# Nanobody swaps at the surface of a Sorangium ester cyclase

## The starting design

The target was an ester cyclase from Sorangium, possibly a single domain of the protein. Every structure and binding effect described here was computed rather than measured.

Target sequence: MSTHDLKSLYREYVEAVWHRRNVAAADDYFTDDVVDHAAPPQQGPGLAGLKATFAMFLEAFPDFHITIEDLIAEGDKLVARVSFTGTHRGAYHGIPATNRAIASGGTHIVRYVGKKVAEHWAHSDDLRTRQQLGLLPAPGQ

Starting nanobody: QVQLQESGGGLVQAGGSLRLSCAASGSIGGGGINTWYRQAPGKQREWVATMTSLGKTFYASSVEGRFTLSRDNAKNTVYLQMNSLKPEDTAVYYCNLFSDLKNYWGQGTQVTVSS

Predicted starting complex, target first:
């Protein structure tokens, strides 16, 4: 797969799953046994567990939008630097809707096997997001 | 404060069925994520199934098609219907509720499937 092909696949995944709000579309972009190193503790293994987490995010932020800021590909890996926005309208990790807006970002690293993601890492600004939602105590307390 | 109690475990022959219940006491708000795990002797705890706050369900491949999650919000209870049970399903089953950034766990219920 060329680096151009990996970048195109990642863009397609973001559109199909996140912007069209279709968790089932993840079947076309991830292997069944995908390893998610960024999984929250409650996420089960493989694609089934990942889809449950995707569903939770889409339920929490019905207007969730991802902007791809950079795509970098080398070998079988792709790095996406993203920003994202949304309004907290549904349960987020069990927290009732706050109706607050988020605007945050992160970096995702994925490893492809053929046309499908087999491995995922992420580093996101969770502190910023939780502060925007009013879920954190003051720093240093 | 939330407390969870599993029930419905027991001994069943292979091919049989059991329905596990996870009843919550206290106010849970209805926005939580319910997950079932199981742990067989000598093995690590294994994810079984998750229900999102809006009721969407996701299953481990080892149980998909055989197990079904459902929820009765009026009773604050989540059910795990287990059909076509196999000896490999023998384990202690634990329910989890993740709500308000806290994990709530039940004490577990034993399921034993004889061949």
């Amino acid at each position: 797969m060329s680096t151009h092909d990996l970048k195109s696949l990642y863009r397609e995944y973001v559109e199909a799953v996140w912007h069209r709000r279709n968790v089932a579309a993840a079947d076309d972009y991830f292997t069944d046994d995908v390893v998610d190193h960024a999984a929250p503790p409650q996420q089960g293994p493989g694609l089934a567990g990942l889809k449950a987490t995707f569903a939770m995010f889409l339920e929490a932020f019905p207007d969730f939008h991802i902007t791809i800021e950079d795509l970098i590909a080398e070998g079988d890996k792709l790095v996406a630097r993203v920003s994202f926005t949304g309004t907290h309208r549904g349960a987020y990790h069990g927290i009732p809707a706050t109706n607050r807006a988020i605007a945050s970002g992160g970096t995702h690293i994925v490893r492809y096997v053929g046309k499908k993601v087999a491995e995922h890492w992420a580093h996101s600004d969770d502190l910023r997001t939780r502060q925007q939602l009013g879920l954190l105590p003051a720093p240093g307390q | 404060q939330v407390q969870l109690q599993e029930s419905g475990g027991g001994l069943v022959q292979a091919g049989g069925s059991l329905r596990l219940s996870c009843a919550a006491s206290g106010s849970i708000g209805g926005g939580g994520i319910n997950t079932w795990y199981r742990q067989a002797p000598g093995k690590q705890r294994e994810w079984v199934a998750t229900m999102t706050s809006l009721g969407k369900t996701f299953y481990a491949s080892s149980v998909e098609g055989r197990f079904t999650l459902s929820r009765d919000n009026a009773k604050n209870t989540v059910y795990l219907q287990m059909n076509s049970l196999k000896p490999e399903d023998t384990a202690v089953y634990y329910c989890n509720l993740f709500s308000d950034l806290k994990n709530y766990w039940g004490q577990g219920t034993q399921v034993t499937v004889s061949s």

Residues are numbered sequentially along each chain, not by an antibody scheme.

The nanobody's CDR2 lay against a helical face of the target: T50 and F58 covered the patch formed by K51, A52 and A55, while T52 and L54 hydrogen-bonded to E59. Nearby, I33 of CDR1 rested on the target's M56. CDR3 reached the target's loops at Q42 and H93 to I95. From the framework, W47 covered the target's G44, P45, A48 and G49, and Y37 hydrogen-bonded to the backbone of Q42.

Each mutant was built on and compared with the template, meaning the best design up to that point.

## CDR3 and the target's loops

The first mutant, F to Y at position 98 and L to W at position 101 in CDR3, was predicted to bind more tightly. Y98 still lay against the target's Q42 and H93 and added a hydrogen bond to H93. Where leucine had reached only the target's I95, W101 also spread over Y92, H93, R130 and L135 and formed a backbone bond with H93. The binder's N103 lost its bond to Q42. Either the new hydroxyl or the broad ring could have helped, and both entered the template.

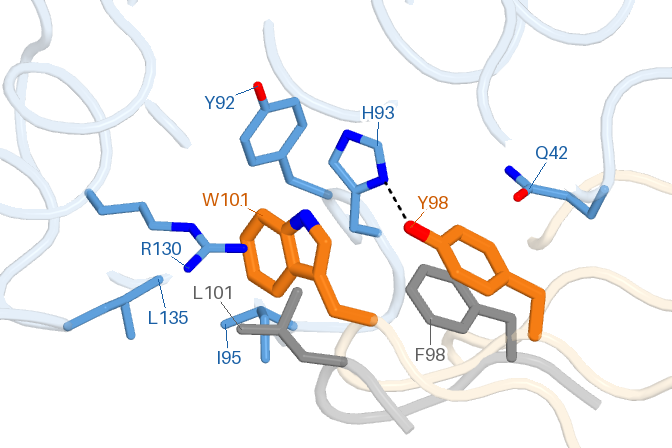
L to W at position 101 and F to Y at position 98 near the target's Q42, Y92, H93, I95, R130 and L135, with old side chains gray, new ones orange and target residues blue. Only one of the repeated predictions is pictured each time, with dashes for its possible hydrogen bonds; the text follows the consensus of the predictions, so the two can differ.

Swapping G to I at position 31 in CDR1 and W to Y at position 101 was predicted to diminish binding sharply. I31 gained contact with the target's G94 and P96, but Y101 no longer reached Y92 or L135. Reduced coverage or the loss of a flexible glycine may have been responsible.

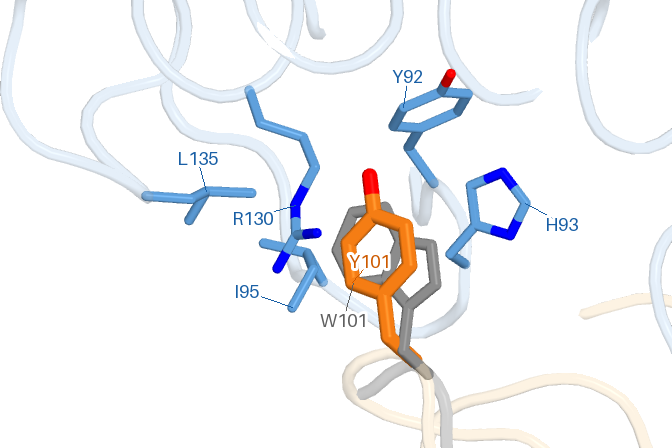
W to Y at position 101 beside the target's Y92, H93, I95, R130 and L135.

T to K at position 52, Y to I at position 98 and W to L at position 101 were together predicted to be very harmful. The mutant could not be placed reliably, so its contacts were unknown. It had given up the threonine that bonded to the target's E59 and both rings around H93.

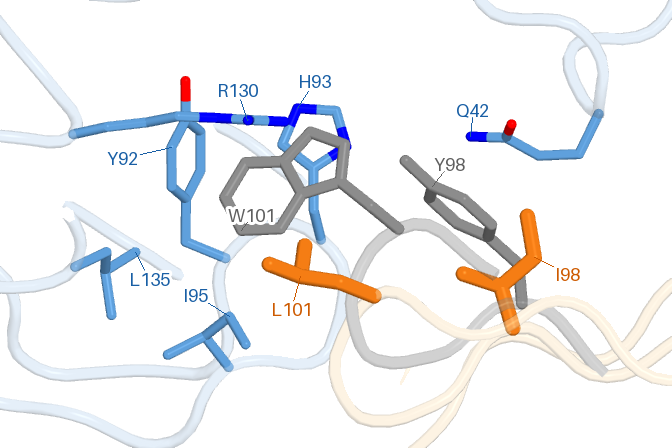
W to L at position 101 and Y to I at position 98, overlaid on the template's pose near the target's Q42, H93 and I95.

## The helical face and adjoining loops

A mutant with I to V at position 33 and L to R at position 54 was predicted to bind far more weakly. The shorter V33 only grazed the target's M56, whereas R54 preserved leucine's packing and backbone bond with E59. The lost hydrophobic contact was a plausible cause, though arginine could not be excluded.

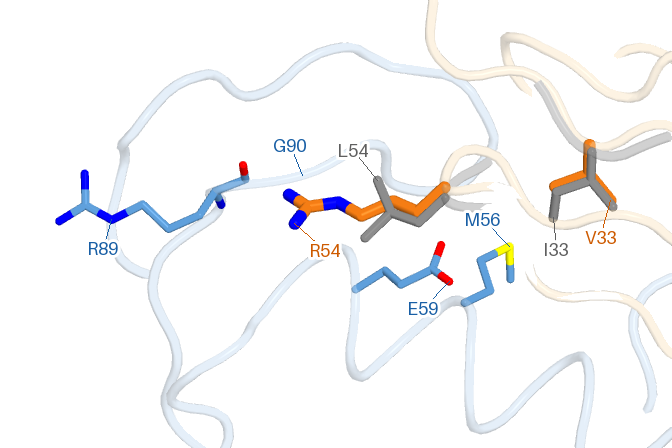
L to R at position 54 and I to V at position 33 near the target's M56 and E59.

F to Y at position 58, paired with S to W at position 99 in CDR3, was predicted to be strongly harmful. Y58 stayed on the target's K51, A52 and A55 but lost V23, perhaps because a hydroxyl suited that nonpolar spot poorly. W99 gained packing and a hydrogen bond at the target's G94, which serine had hardly reached, without rescuing the mutant.

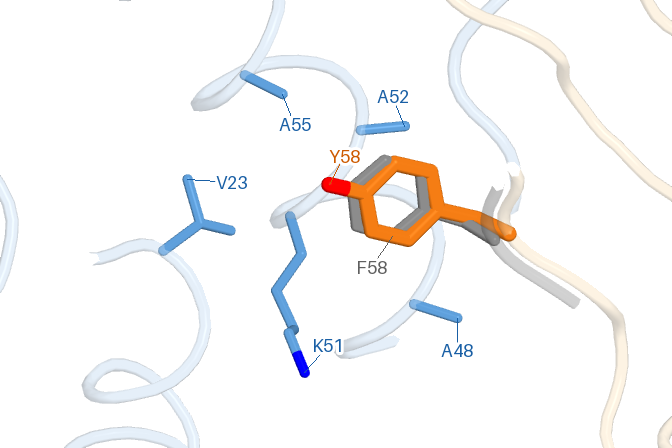
F to Y at position 58 beside the target's V23, K51, A52 and A55.

Binding was predicted to diminish greatly with Y to L at position 98 and N to D at position 103. L98 still touched the target's Q42 and H93, but its side chain could not hydrogen-bond. The backbone bond from the binder's D100 moved from H93 to G94, suggesting a shifted CDR3. D103, like asparagine, only brushed the target's Q42.

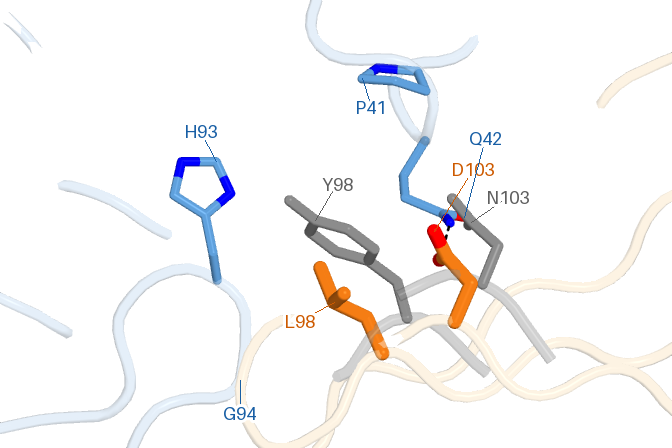
Y to L at position 98 and N to D at position 103 near the target's P41, Q42 and H93.

The combination of S to R at position 53 and Y to W at position 98 was predicted to bind much more weakly. No dependable pose emerged. Larger residues had replaced the hydroxyls that bonded to the target's E59 and H93, so crowding or lost bonds were both possible.

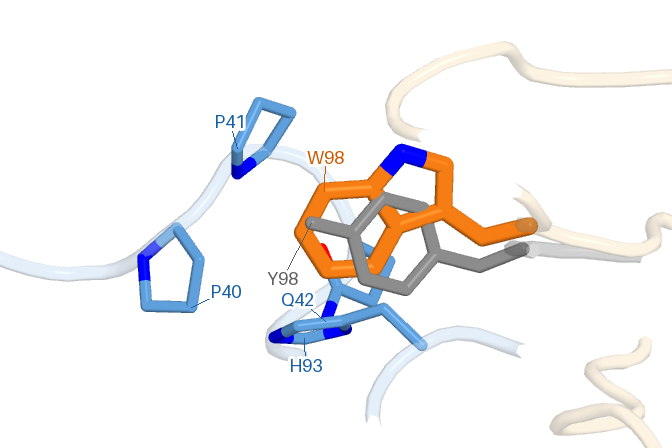
Y to W at position 98 near the target's P41, Q42 and H93.

Swapping L to S at position 54 and W to F at position 101 was predicted to be very harmful. S54 still bonded to the target's E59, but the binder's T50 and T52 lost their packing on A52 and E59, respectively. F101 retained tryptophan's contacts except the target's I95. Both regions appeared to loosen, leaving the cause unresolved.

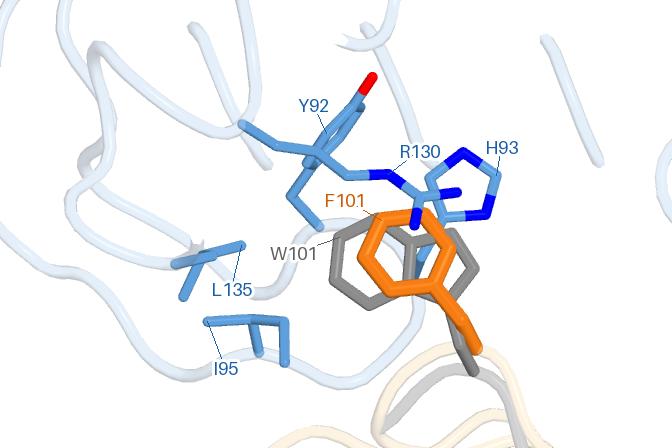
W to F at position 101 beside the target's Y92, H93, I95, R130 and L135.

F to L at position 58 with Y to F at position 98 was predicted to diminish binding severely, and the model found no convincing pose. The starting design had docked with F98, which pointed tentatively to the loss of the flat ring over the target's helical patch.

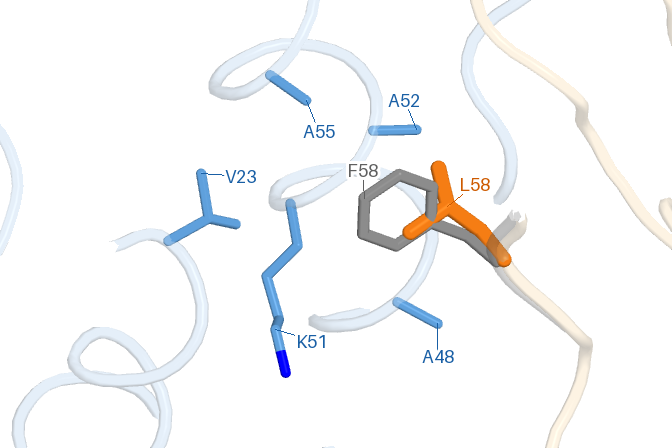
F to L at position 58, overlaid on the template's pose near the target's V23, K51, A52 and A55.

A mutant carrying T to D at position 52 and F to D at position 58 was predicted to bind far more weakly. Its placement was also uncertain. In the template's pose, one carboxylate would have faced the target's acidic E59 and the other a largely nonpolar patch, both probably unfavorable.

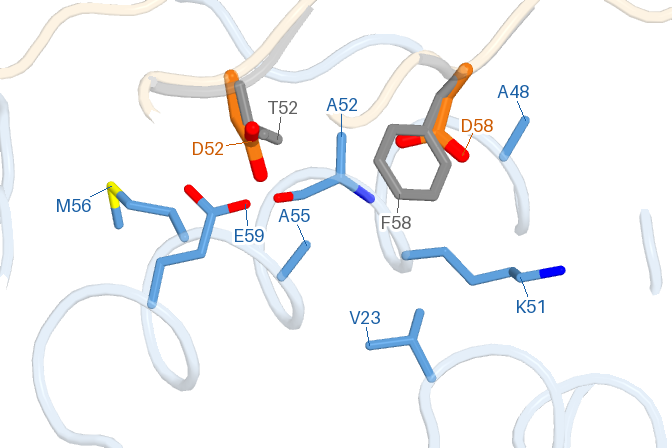
F to D at position 58 and T to D at position 52, overlaid on the template's pose near the target's A52, A55 and E59.

## CDR2 around E59 and the rim of CDR3

S to N at position 53 and L to F at position 54 were predicted to be harmful. N53 touched the target's A91 in place of serine's bond to E59, while F54 made the same contacts as leucine. The binder's F58 lost the target's V23, hinting that the added bulk displaced CDR2.

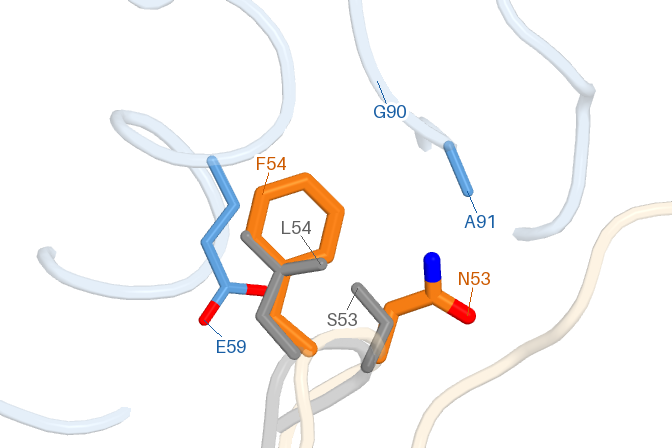
S to N at position 53 and L to F at position 54 near the target's E59 and A91.

Together, L to K at position 54, D to G at position 100 and W to F at position 101 were predicted to boost binding. K54 and F101 kept their predecessors' contacts, and G100 kept the backbone bond to the target's H93 while losing I95. The contacts did not explain the gain, although adding a positive charge and removing a negative one may have suited the acidic E59. All three swaps were carried forward, showing that F101 was tolerated in this setting.

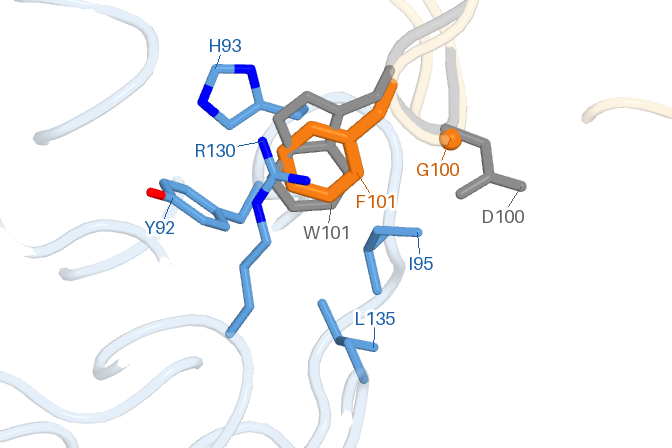
W to F at position 101 and D to G at position 100 near the target's H93, I95, R130 and L135.

The mutant with S to A at position 53 and N to F at position 103 was predicted to bind more tightly. F103 settled against the target's P41 and Q42, which asparagine had only skimmed. Aromatic rings pack well on proline, and this may have outweighed the hydrogen bonds lost from the binder's position 53 to E59 and from its Y37 to Q42. This mutant became the template.

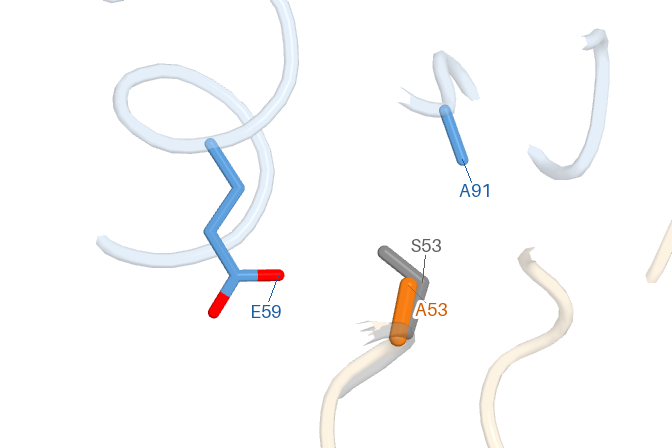
S to A at position 53 near the target's E59 and A91.

## The aromatic contacts and CDR1

G to S at position 32 in CDR1 and F to T at position 101 were predicted to diminish binding. Neither new residue held a stable contact, and the binder's Y98 lost its bond to H93. Threonine was probably too small to span the target's H93, I95, R130 and L135 as the ring had.

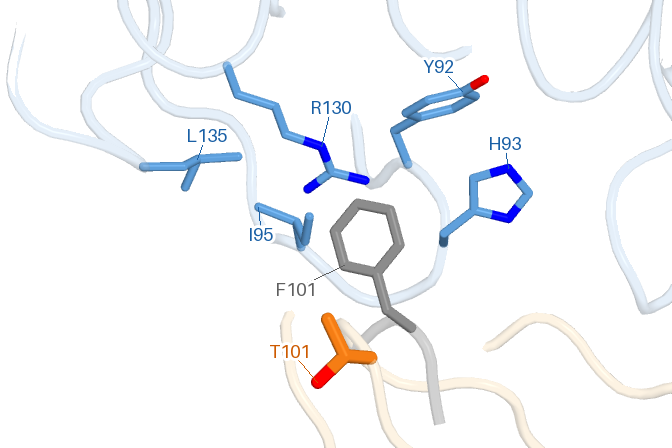
F to T at position 101 beside the target's H93, I95, R130 and L135.

Swapping A to L at position 53 and F to Y at position 58 was predicted to be harmful. L53 gained a backbone bond to the target's E59, and the binder's T50 and T52 gained packing, but Y58 again lost the target's V23. The repeat suggested a preference for phenylalanine, although tyrosine was never tested alone.

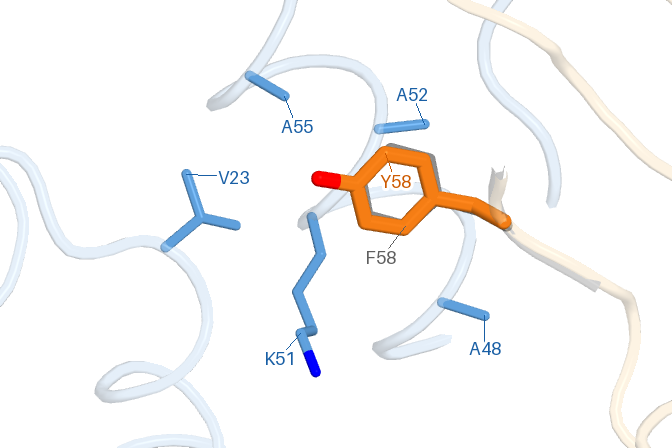
F to Y at position 58 near the target's V23, K51, A52 and A55.

A mutant combining F to I at position 58, Y to R at position 98 and F to M at position 101 was predicted to bind much more weakly. It lacked a credible pose. Rings had been removed from both the helical patch and the target's H93 loop, so no single swap could be blamed.

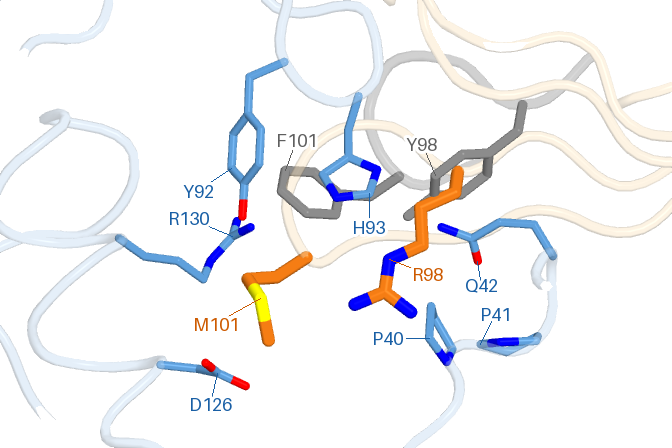
Y to R at position 98 and F to M at position 101, overlaid on the template's pose near the target's Q42, H93 and R130.

G to E at position 30 in CDR1 and K to L at position 54 were predicted to be harmless, leaving binding about the same. E30, like glycine, scarcely met the target's G94, and L54 matched lysine's contacts with E59. A positive charge at position 54 therefore seemed dispensable. The template was retained.

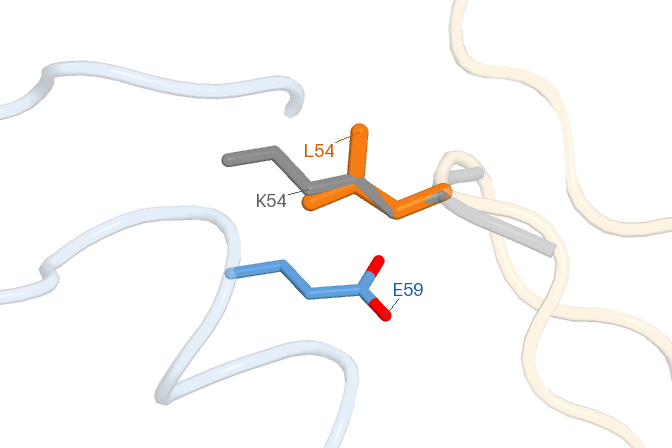
K to L at position 54 beside the target's E59.

## The final design

The best design carried A53, K54, Y98, G100, F101 and F103. It had a confidently modelled interface and was predicted to bind far more tightly than the start.

Final nanobody: QVQLQESGGGLVQAGGSLRLSCAASGSIGGGGINTWYRQAPGKQREWVATMTAKGKTFYASSVEGRFTLSRDNAKNTVYLQMNSLKPEDTAVYYCNLYSGFKFYWGQGTQVTVSS

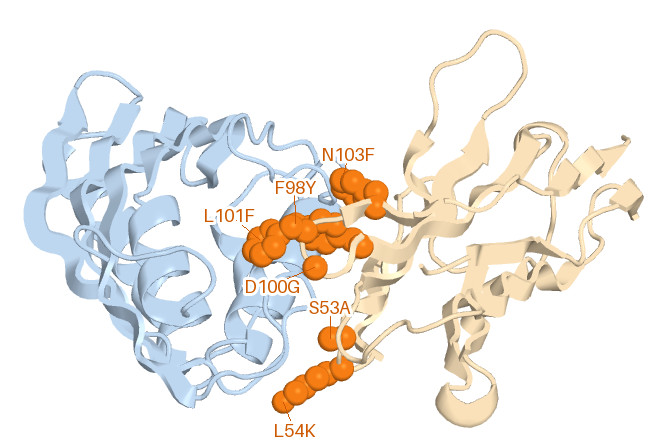
The whole final complex, with the target pale blue, the binder pale orange and side chains that differ from the start shown as orange spheres.

## What the target asks of a binder

Because swaps were always combined, the preferences at individual positions remain inferences. The predictions favored aromatic side chains at the binder's main contacts: phenylalanine at 58 over the target's V23, K51, A52 and A55; tyrosine at 98, bonding to H93; phenylalanine or tryptophan at 101 across H93, I95, R130 and L135; and phenylalanine at 103 against P41 and Q42.

The favored designs also kept the binder's W47 over the target's G44, P45 and A48, its I33 on M56, and its T52 bonded to E59. They had a small residue at 53 and either lysine or leucine at 54, whose backbone bonded to E59. Glycine sufficed at 100, where the bond to the target's H93 also came from the backbone.

The predictions argued against nonaromatic replacements at 58, 98 or 101, tyrosine at 58, charged residues at 52 and added bulk at 53.